User: The target is an IS6 family transposase from Enterobacterales: MNPFKGRHFQRDIILWAVRWYCKYGISYRELQEMLAERGVNVDHSTIYRWVQRYAPEMEKRLRWVLA

The starting binder is an antibody Fv: VH: QVQLVQSGAEVKKPGASVKVSCKGSGYIISDYAIHWVRQAPGQRLEWIGEIFAGIDVVRYNQKFKGRVTLTVDISASTAYMELSSLRSEDTAVYYCARYDNFTNNFDIWGQGTLVTVSS VL: DVVMTQSPLSLPVTPGEPASISCRSSQSVQNPFGNNFLNWYLQKPGQSPQLLIYGASNRFSGVPDRFSGSGSGTDFTLKISRVEAEDVGVYYCMQDDGSTITFGQGTKVEIK

Co-folded model of the target and the binder:
Amino acid sequence: MNPFKGRHFQRDIILWAVRWYCKYGISYRELQEMLAERGVNVDHSTIYRWVQRYAPEMEKRLRWVLA
Amino acid sequence: QVQLVQSGAEVKKPGASVKVSCKGSGYIISDYAIHWVRQAPGQRLEWIGEIFAGIDVVRYNQKFKGRVTLTVDISASTAYMELSSLRSEDTAVYYCARYDNFTNNFDIWGQGTLVTVSS
Amino acid sequence: DVVMTQSPLSLPVTPGEPASISCRSSQSVQNPFGNNFLNWYLQKPGQSPQLLIYGASNRFSGVPDRFSGSGSGTDFTLKISRVEAEDVGVYYCMQDDGSTITFGQGTKVEIK
């Protein structure tokens, strides 16, 4: 299922990519490929920046929820 | 058309607080991060912080942490920056700007809000 | 914080002539994948800043092709191949290291 079918919001794409990285350890290159297969073309270095910038705050929340 | 429209100029005394608004139109404000940047007279631009309401993230330049609060009222499509314990060196034009996280830049800027702190 | 240093700080130009602005960072702005998160903005008199170049070398939509950016790591250059009257204002480089955003001092371009 393509979670980005139809209109694409940056918030949804970033949230999805960071959650997959944090929860499953999916590499930036694999995330880029997964997004490209779903019609979202971003470089893996941009995904790296999303994780670097947003993952610390999101990891606090994810650890609380997942714990 | 996408635009950011800020509240009008403010004159404040030292020790007061100011709250600047930034209304977004032509897009969904929670879909993008909003950053705040200021420019004191004759000085360079200075980053204050970021709020990304759609992913519930707020980040501050450490210089301002403890004095600045960034918020977004999604239903009003409006971002706010509140700066407390004002000093004369806080006299500046304050800008809100939309950050494009796909290309890593500020693509839309508000018109700026002059905040003057004088006794 | 990453310190951004521009030169020159003042650049009087003759219309039709080329102009070049340097930006140097105190640490590499290149990420581990080789990308440079370095932007150039122009602040025209009485206006808010506007984006010219992102990722060191990419022109933003609607920016004339007389503007070009180059460089990597710590040394970056904005070039205007042929300055026009509407190009006057203050040019800023900006870096985003994922933690903080910092700007250069600005380079004031004016017609002499």
């Amino acid at each position: 299922m393509n979670p980005f079918k139809g209109r694409h919001f940056q918030r949804d794409i970033i949230l999805w990519a960071v959650r997959w990285y944090c929860k499953y350890g999916i590499s930036y290159r694999e995330l880029q490929e997964m997004l490209a297969e779903r019609g979202v073309n971003v470089d893996h270095s941009t995904i790296y920046r999303w994780v670097q910038r947003y993952a610390p705050e999101m990891e606090k929340r994810l650890r609380w929820v997942l714990a | 058309q996408v635009q950011l429209v800020q509240s009008g100029a403010e004159v404040k005394k030292p020790g007061a607080s100011v709250k600047v608004s930034c209304k977004g139109s032509g897009y969904i404000i929670s879909d993008y991060a909003i950053h705040w940047v200021r420019q004191a007279p004759g000085q360079r631009l200075e980053w204050i912080g970021e709020i990304f309401a759609g992913i519930d993230v707020v980040r501050y330049n450490q210089k301002f942490k403890g004095r600045v609060t960034l918020t977004v009222d999604i239903s009003a499509s409006t971002a706010y920056m509140e700066l407390s314990s004002l000093r004369s060196e806080d006299t500046a034009v304050y800008y809100c700007a939309r950050y494009d996280n796909f290309t890593n830049n500020f693509d839309i800027w508000g018109q700026g809000t002059l905040v003057t702190v004088s006794s | 914080d990453v310190v951004m240093t521009q030169s020159p700080l003042s650049l009087p130009v003759t219309p039709g002539e080329p102009a070049s602005i340097s930006c140097r960072s105190s640490q590499s702005v290149q990420n581990p994948f080789g990308n440079n998160f370095l932007n150039w903005y122009l602040q025209k008199p009485g206006q808010s800043p506007q984006l010219l170049i992102y990722g060191a070398s990419n022109r933003f939509s609607g920016v004339p092709d007389r503007f070009s950016g180059s460089g990597s790591g710590t040394d970056f250059t904005l070039k205007i191949s042929r300055v026009e009257a509407e190009d006057v204002g203050v040019y800023y480089c900006m870096q985003d290291d994922g933690s903080t955003i910092t700007f250069g001092q600005g380079t004031k371009v004016e017609i002499k």

Where do they meet?

Advisor: The structures are computed, so every effect on binding is a prediction rather than a measurement. HC and LC mark the antibody's heavy and light chains, each numbered sequentially; unprefixed residues are the target's.

The site is mostly helical. The HC loops cover F9 through R11 and a hydrophobic patch including I14, W50 and Y54. The LC loops lie against H44, S45 and Y48 and reach two positive residues, R49 and R53. This design is the first baseline.

User: What does HC S30V do?

Advisor: HC S30 hydrogen-bonds to R11. Predicted binding is about the same with valine, so the baseline stays. Valine only grazes R11, which suggests the serine's bond is dispensable.

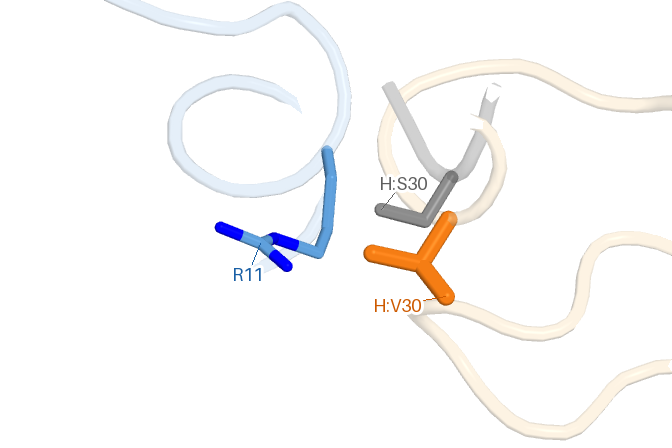
HC S30V is shown beside R11, with the old side chain gray, the new one orange and target residues blue. Here and below, any dashes link polar atoms that lie close in one sampled model; the description keeps to bonds found in a majority of the models.

User: What about HC D56S/N101H?

Advisor: HC D56 forms a salt bridge with R61. HC N101 sits against I14, W50 and Y54 and hydrogen-bonds to Q10, W50, R53 and Y54. The mutant is expected to be a far weaker binder and is dropped. It has no reliable modeled pose. Losing the charge pair or crowding histidine into a snug site could be responsible, but the effects cannot be separated.

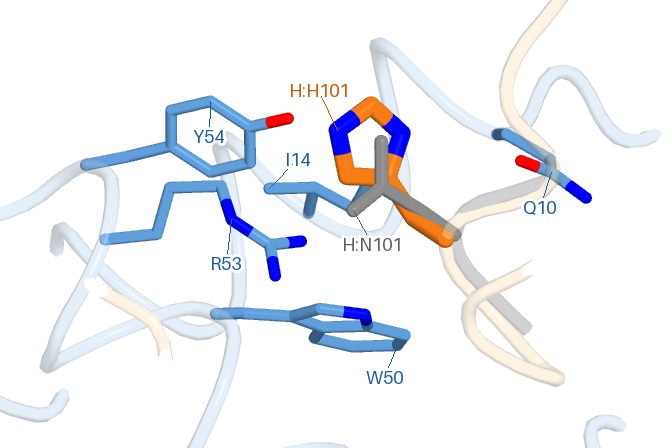
HC N101H is overlaid on the baseline's pose among Q10, I14, W50, R53 and Y54.

User: And LC F33Y?

Advisor: LC F33 rests against Y28, H44, S45 and Y48. Tyrosine is predicted to boost binding and enters the baseline. It touches the same residues, so the contacts don't explain the gain, though a hydroxyl may suit this fairly polar surface.

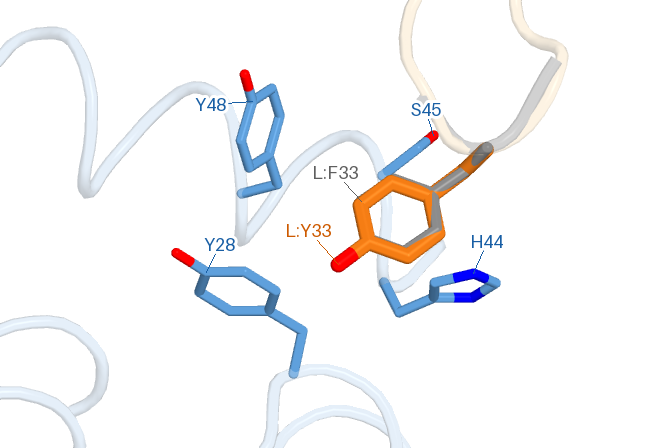
LC F33Y is shown with Y28, H44, S45 and Y48.

User: How does LC G98T fare?

Advisor: LC G98 makes only glancing contact with R49, Q52 and R53. Expected affinity is essentially unchanged, and glycine stays. Threonine just brushes R53. Nearby hydrogen bonds trade places, with HC Y99 gaining one to R53 as HC N101 loses one, perhaps for little net effect.

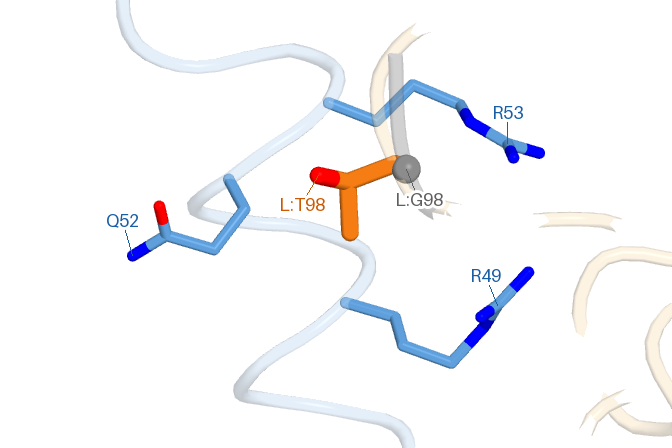
LC G98T appears beside R49, Q52 and R53.

User: What happens with LC N31F?

Advisor: In this baseline, LC N31 lightly touches S45, Y48 and R49. The mutation is predicted to destabilize the complex and is set aside. The ring lies against Y48 and R49, but LC P32 loses its contact with Y48, so the added bulk may displace the loop.

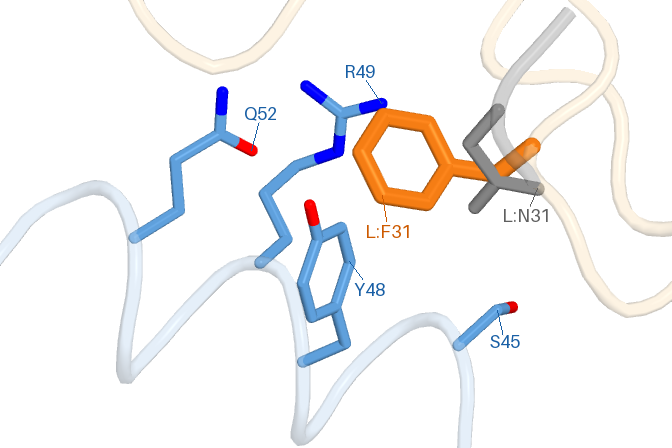
LC N31F is drawn with S45, Y48, R49 and Q52.

User: And HC E50N?

Advisor: HC E50 leans on Y54 and hydrogen-bonds to it. Asparagine is expected to reduce affinity sharply, so glutamate remains. No dependable pose emerges to show why. A shorter, neutral side chain might fall short of Y54 and complement this arginine-rich site less well.

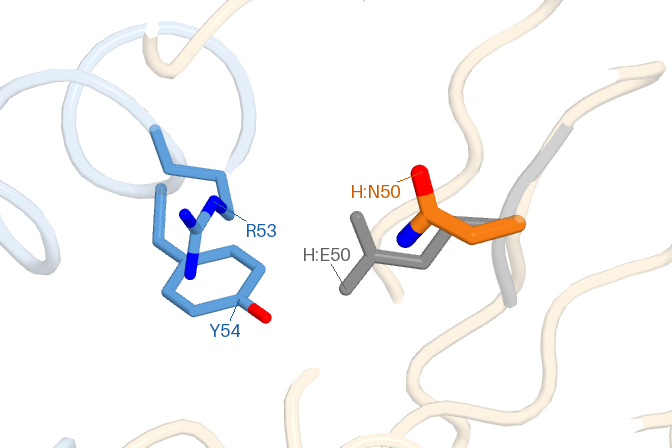
HC E50N is superimposed on the baseline's pose near R53 and Y54.

User: What does HC A33Q/G54W do?

Advisor: HC A33 scarcely reaches Y54, and HC G54 skims R11 and L15. Together the mutations are expected to hurt, and neither is kept. Glutamine hydrogen-bonds to Y54 and tryptophan covers R11, L15 and M58, but HC E50 loses its hold on Y54. The new contacts may come at the cost of better ones, though neither mutation can be blamed alone.

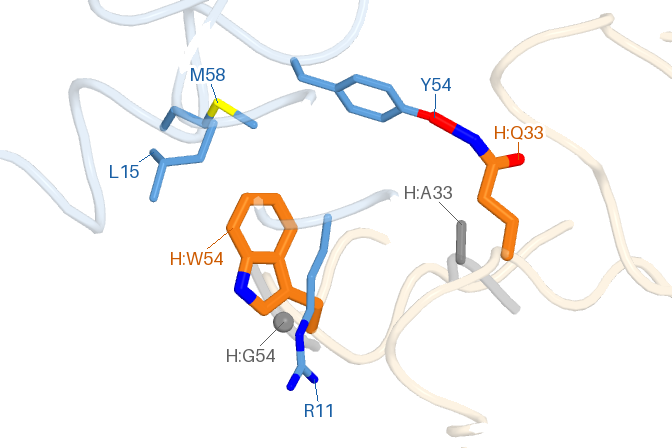
HC A33Q/G54W is shown with R11, L15, Y54 and M58.

User: How about HC N104F?

Advisor: HC N104 has only faint contact with T46, R49 and R53. Phenylalanine is predicted to stabilize the complex, and this mutant becomes the baseline. The ring settles against T46, R49 and W50. It probably fills underused space beside the tryptophan and the arginine's hydrocarbon stem, outweighing contacts lost elsewhere.

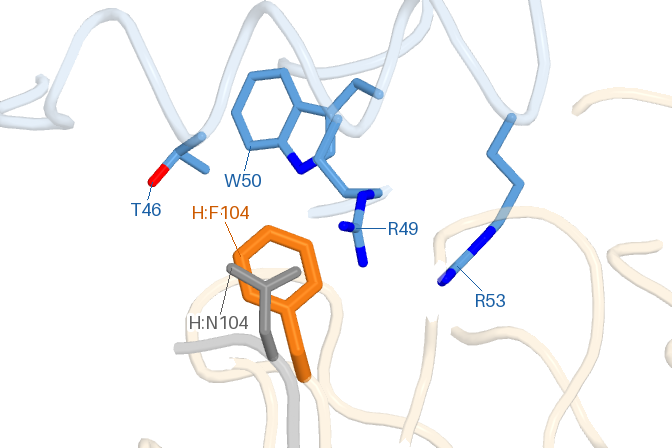
HC N104F appears among T46, R49, W50 and R53.

User: What comes of LC D96Q?

Advisor: LC D96 forms salt bridges with both R49 and R53. The mutation is predicted to diminish binding greatly and is discarded. Glutamine hydrogen-bonds to R49, but both bridges vanish and HC F104 loses contact with W50. A neutral amide seems a poor substitute for negative charge between these arginines.

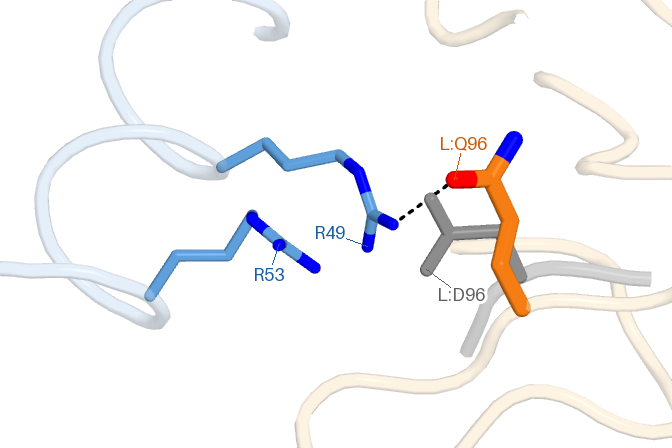
LC D96Q is shown with R49 and R53.

User: And LC N31D/G98T?

Advisor: LC N31 now just grazes S45, while LC G98 skims R49, Q52 and R53. The pair is expected to enhance affinity, and both join the baseline. Threonine now rests against all three of those neighbors, and aspartate brushes Y48. Across the interface, HC I28 and HC D31 pick up H8.

Closer packing and extra negative charge near the arginines may both contribute. LC G98T alone is neutral on an earlier baseline, and LC N31D is not tested alone, so the credit stays with the pair.

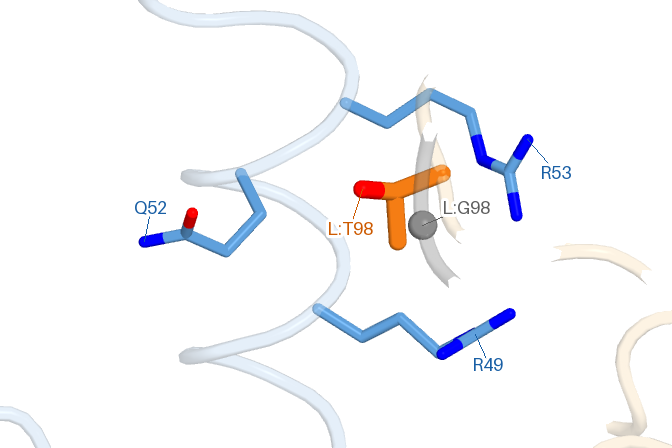
LC G98T is drawn beside R49, Q52 and R53.

User: What about HC F104R?

Advisor: HC F104 lies against T46, R49 and W50. With arginine, the design is expected to be a much weaker binder, so phenylalanine stays. The new side chain still touches R49 but brings positive charge close to it and R53, and LC D96 loses its bridge to R49. Repulsion and lost aromatic packing are the likely causes.

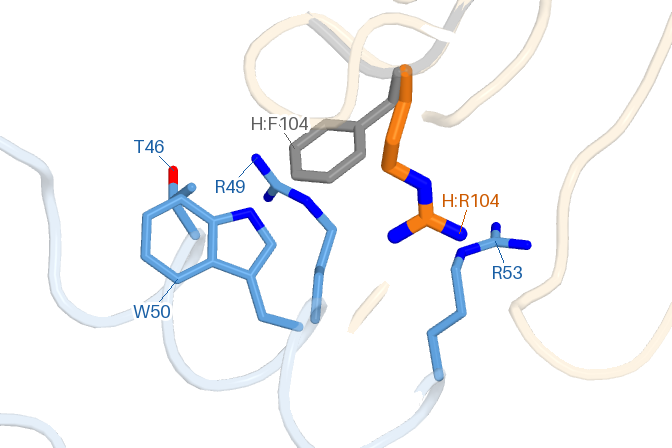
HC F104R is shown among T46, R49, W50 and R53.

User: How does HC D100P fare?

Advisor: HC D100 hydrogen-bonds to Q10. Proline is expected to hurt and is not adopted. It hardly reaches Q10, its side chain cannot make that bond, and its rigid ring may also strain the loop.

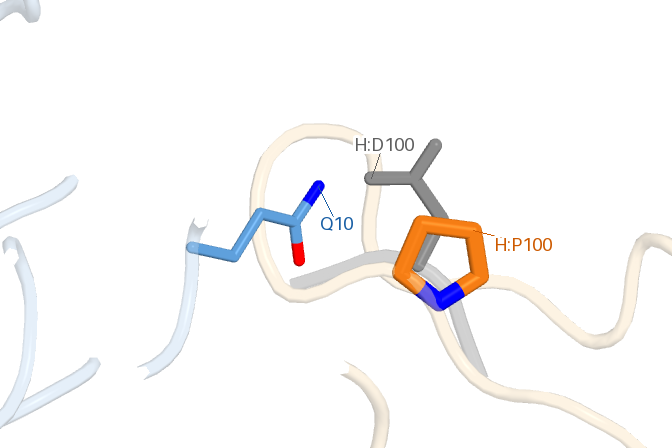
HC D100P appears next to Q10.

User: And HC N101D?

Advisor: HC N101 contacts I14, W50 and Y54, with hydrogen bonds to Q10, W50 and Y54. Predicted binding holds about steady, leaving the baseline as it is. Aspartate keeps those bonds, although its packing with W50 and HC E50's contacts with Y54 disappear. Its similar shape probably explains the tolerance. This also suggests that losing Y54 contact cannot by itself explain HC E50N.

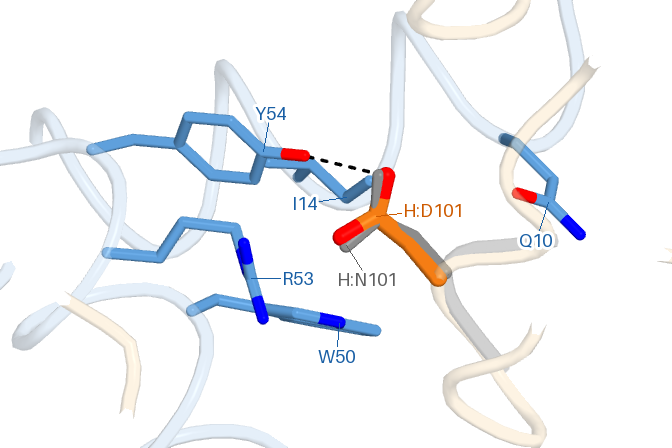
HC N101D is drawn with Q10, I14, W50, R53 and Y54.

User: What does HC F104W do?

Advisor: HC F104 occupies the space by T46, R49 and W50. Tryptophan is predicted to diminish binding, and the baseline is retained. It meets the same residues, but HC N101 no longer packs against W50, and HC G54 loses a backbone hydrogen bond to R11. The larger ring may push its neighbors out of place.

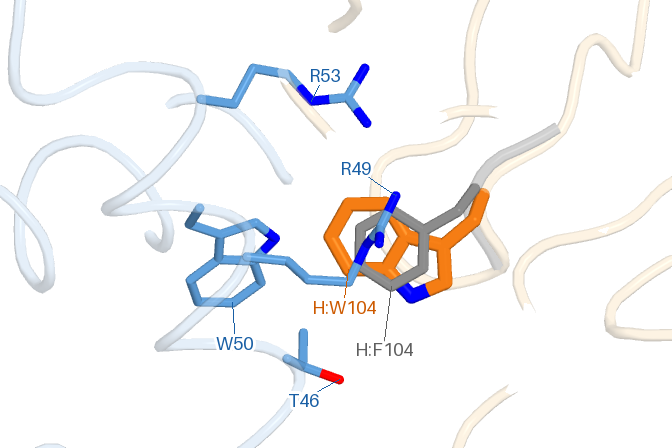
HC F104W appears with T46, R49, W50 and R53.

User: What about HC F52W?

Advisor: HC F52 nestles against R11, I14 and Y54. The mutant is expected to be a weaker binder and is left behind. Tryptophan keeps those partners, while HC N101 again loses its packing with W50. Extra bulk may disturb an already close fit.

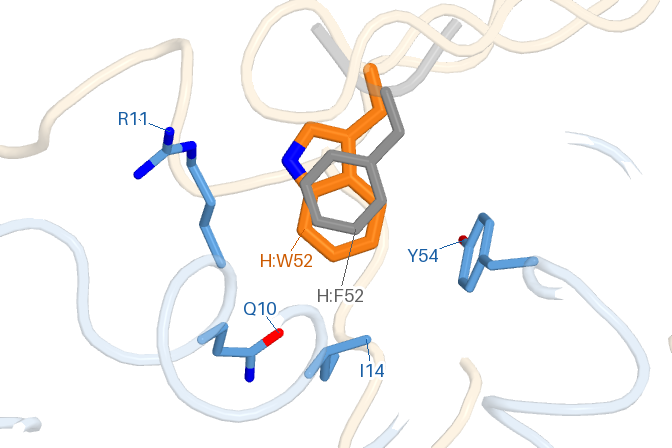
HC F52W is shown beside Q10, R11, I14 and Y54.

User: And LC D97Y?

Advisor: LC D97 has no persistent target contact in this baseline. The mutation is expected neither to help nor to hurt, and aspartate stays. Tyrosine merely brushes R49, and LC T98 loses some packing while HC D31 gains contacts. The position appears peripheral.

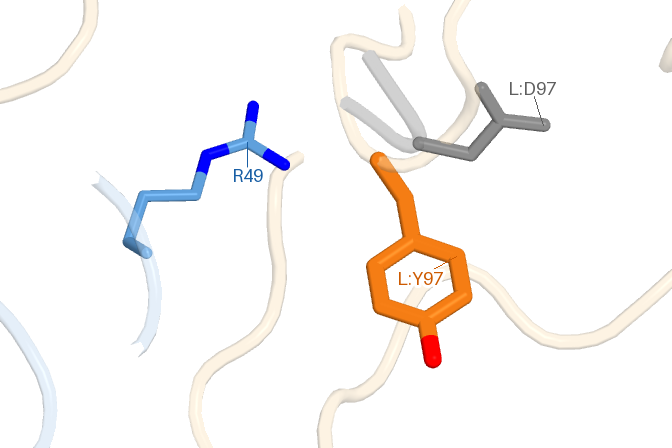
LC D97Y is drawn near R49.

User: What happens with HC D31S/LC D97T?

Advisor: HC D31 touches H8 and Q10 and hydrogen-bonds to the backbone of F9, Q10 and R11; LC D97 has no lasting partner. The pair is predicted to destabilize the complex and is not kept. Serine touches H8 and makes a backbone-to-backbone bond with R11, but the aspartate's bonds are gone. Threonine only grazes R49. Since LC position 97 tolerates tyrosine, HC D31S is the likelier cause, though it is not isolated.

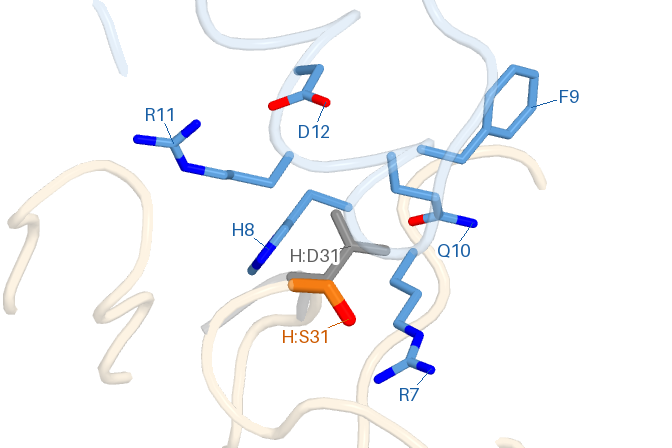
HC D31S is shown along the target stretch from R7 to D12.

User: Which design comes out best, and what does this target want?

Advisor: The best carries HC N104F and LC N31D/F33Y/G98T. It is expected to be a far stronger binder than the start, with moderate confidence in its modeled interface.

Its sequence is: VH: QVQLVQSGAEVKKPGASVKVSCKGSGYIISDYAIHWVRQAPGQRLEWIGEIFAGIDVVRYNQKFKGRVTLTVDISASTAYMELSSLRSEDTAVYYCARYDNFTFNFDIWGQGTLVTVSS VL: DVVMTQSPLSLPVTPGEPASISCRSSQSVQDPYGNNFLNWYLQKPGQSPQLLIYGASNRFSGVPDRFSGSGSGTDFTLKISRVEAEDVGVYYCMQDDTSTITFGQGTKVEIK

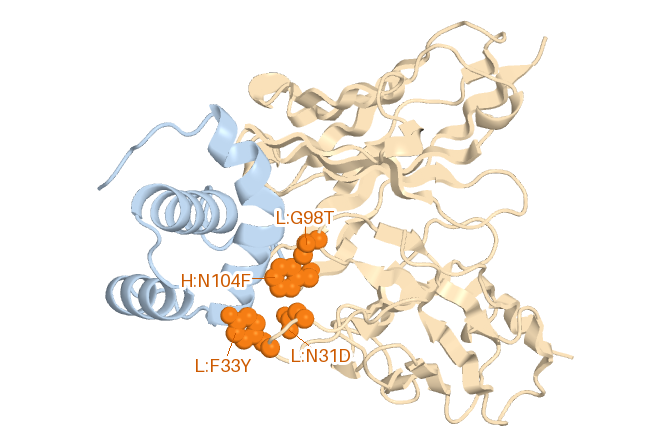
The whole complex is shown with the target pale blue, the binder pale orange and side chains that differ from the start as orange spheres.

The predictions favor negative charge facing R49 and R53, especially at LC D96, and phenylalanine at HC 52 and HC 104 around the I14, W50 and Y54 patch. They prefer tyrosine at LC 33, against H44, S45 and Y48, and LC D31 with LC T98 as a pair.

They also favor keeping the polar anchors: HC E50 near Y54, HC D100 at Q10, probably HC D31 along the target backbone, and a compact asparagine or aspartate at HC 101. HC D56 pairs with R61, though its separate contribution is unknown. HC 30 and LC 97 appear more permissive.

The predictions argue against positive charge at HC 104, neutral amides at LC 96 or HC 50, proline at HC 100, tryptophan at HC 52 or HC 104, and phenylalanine at LC 31. Added bulk seems useful where there is room to fill, and costly where it displaces a well-placed neighbor.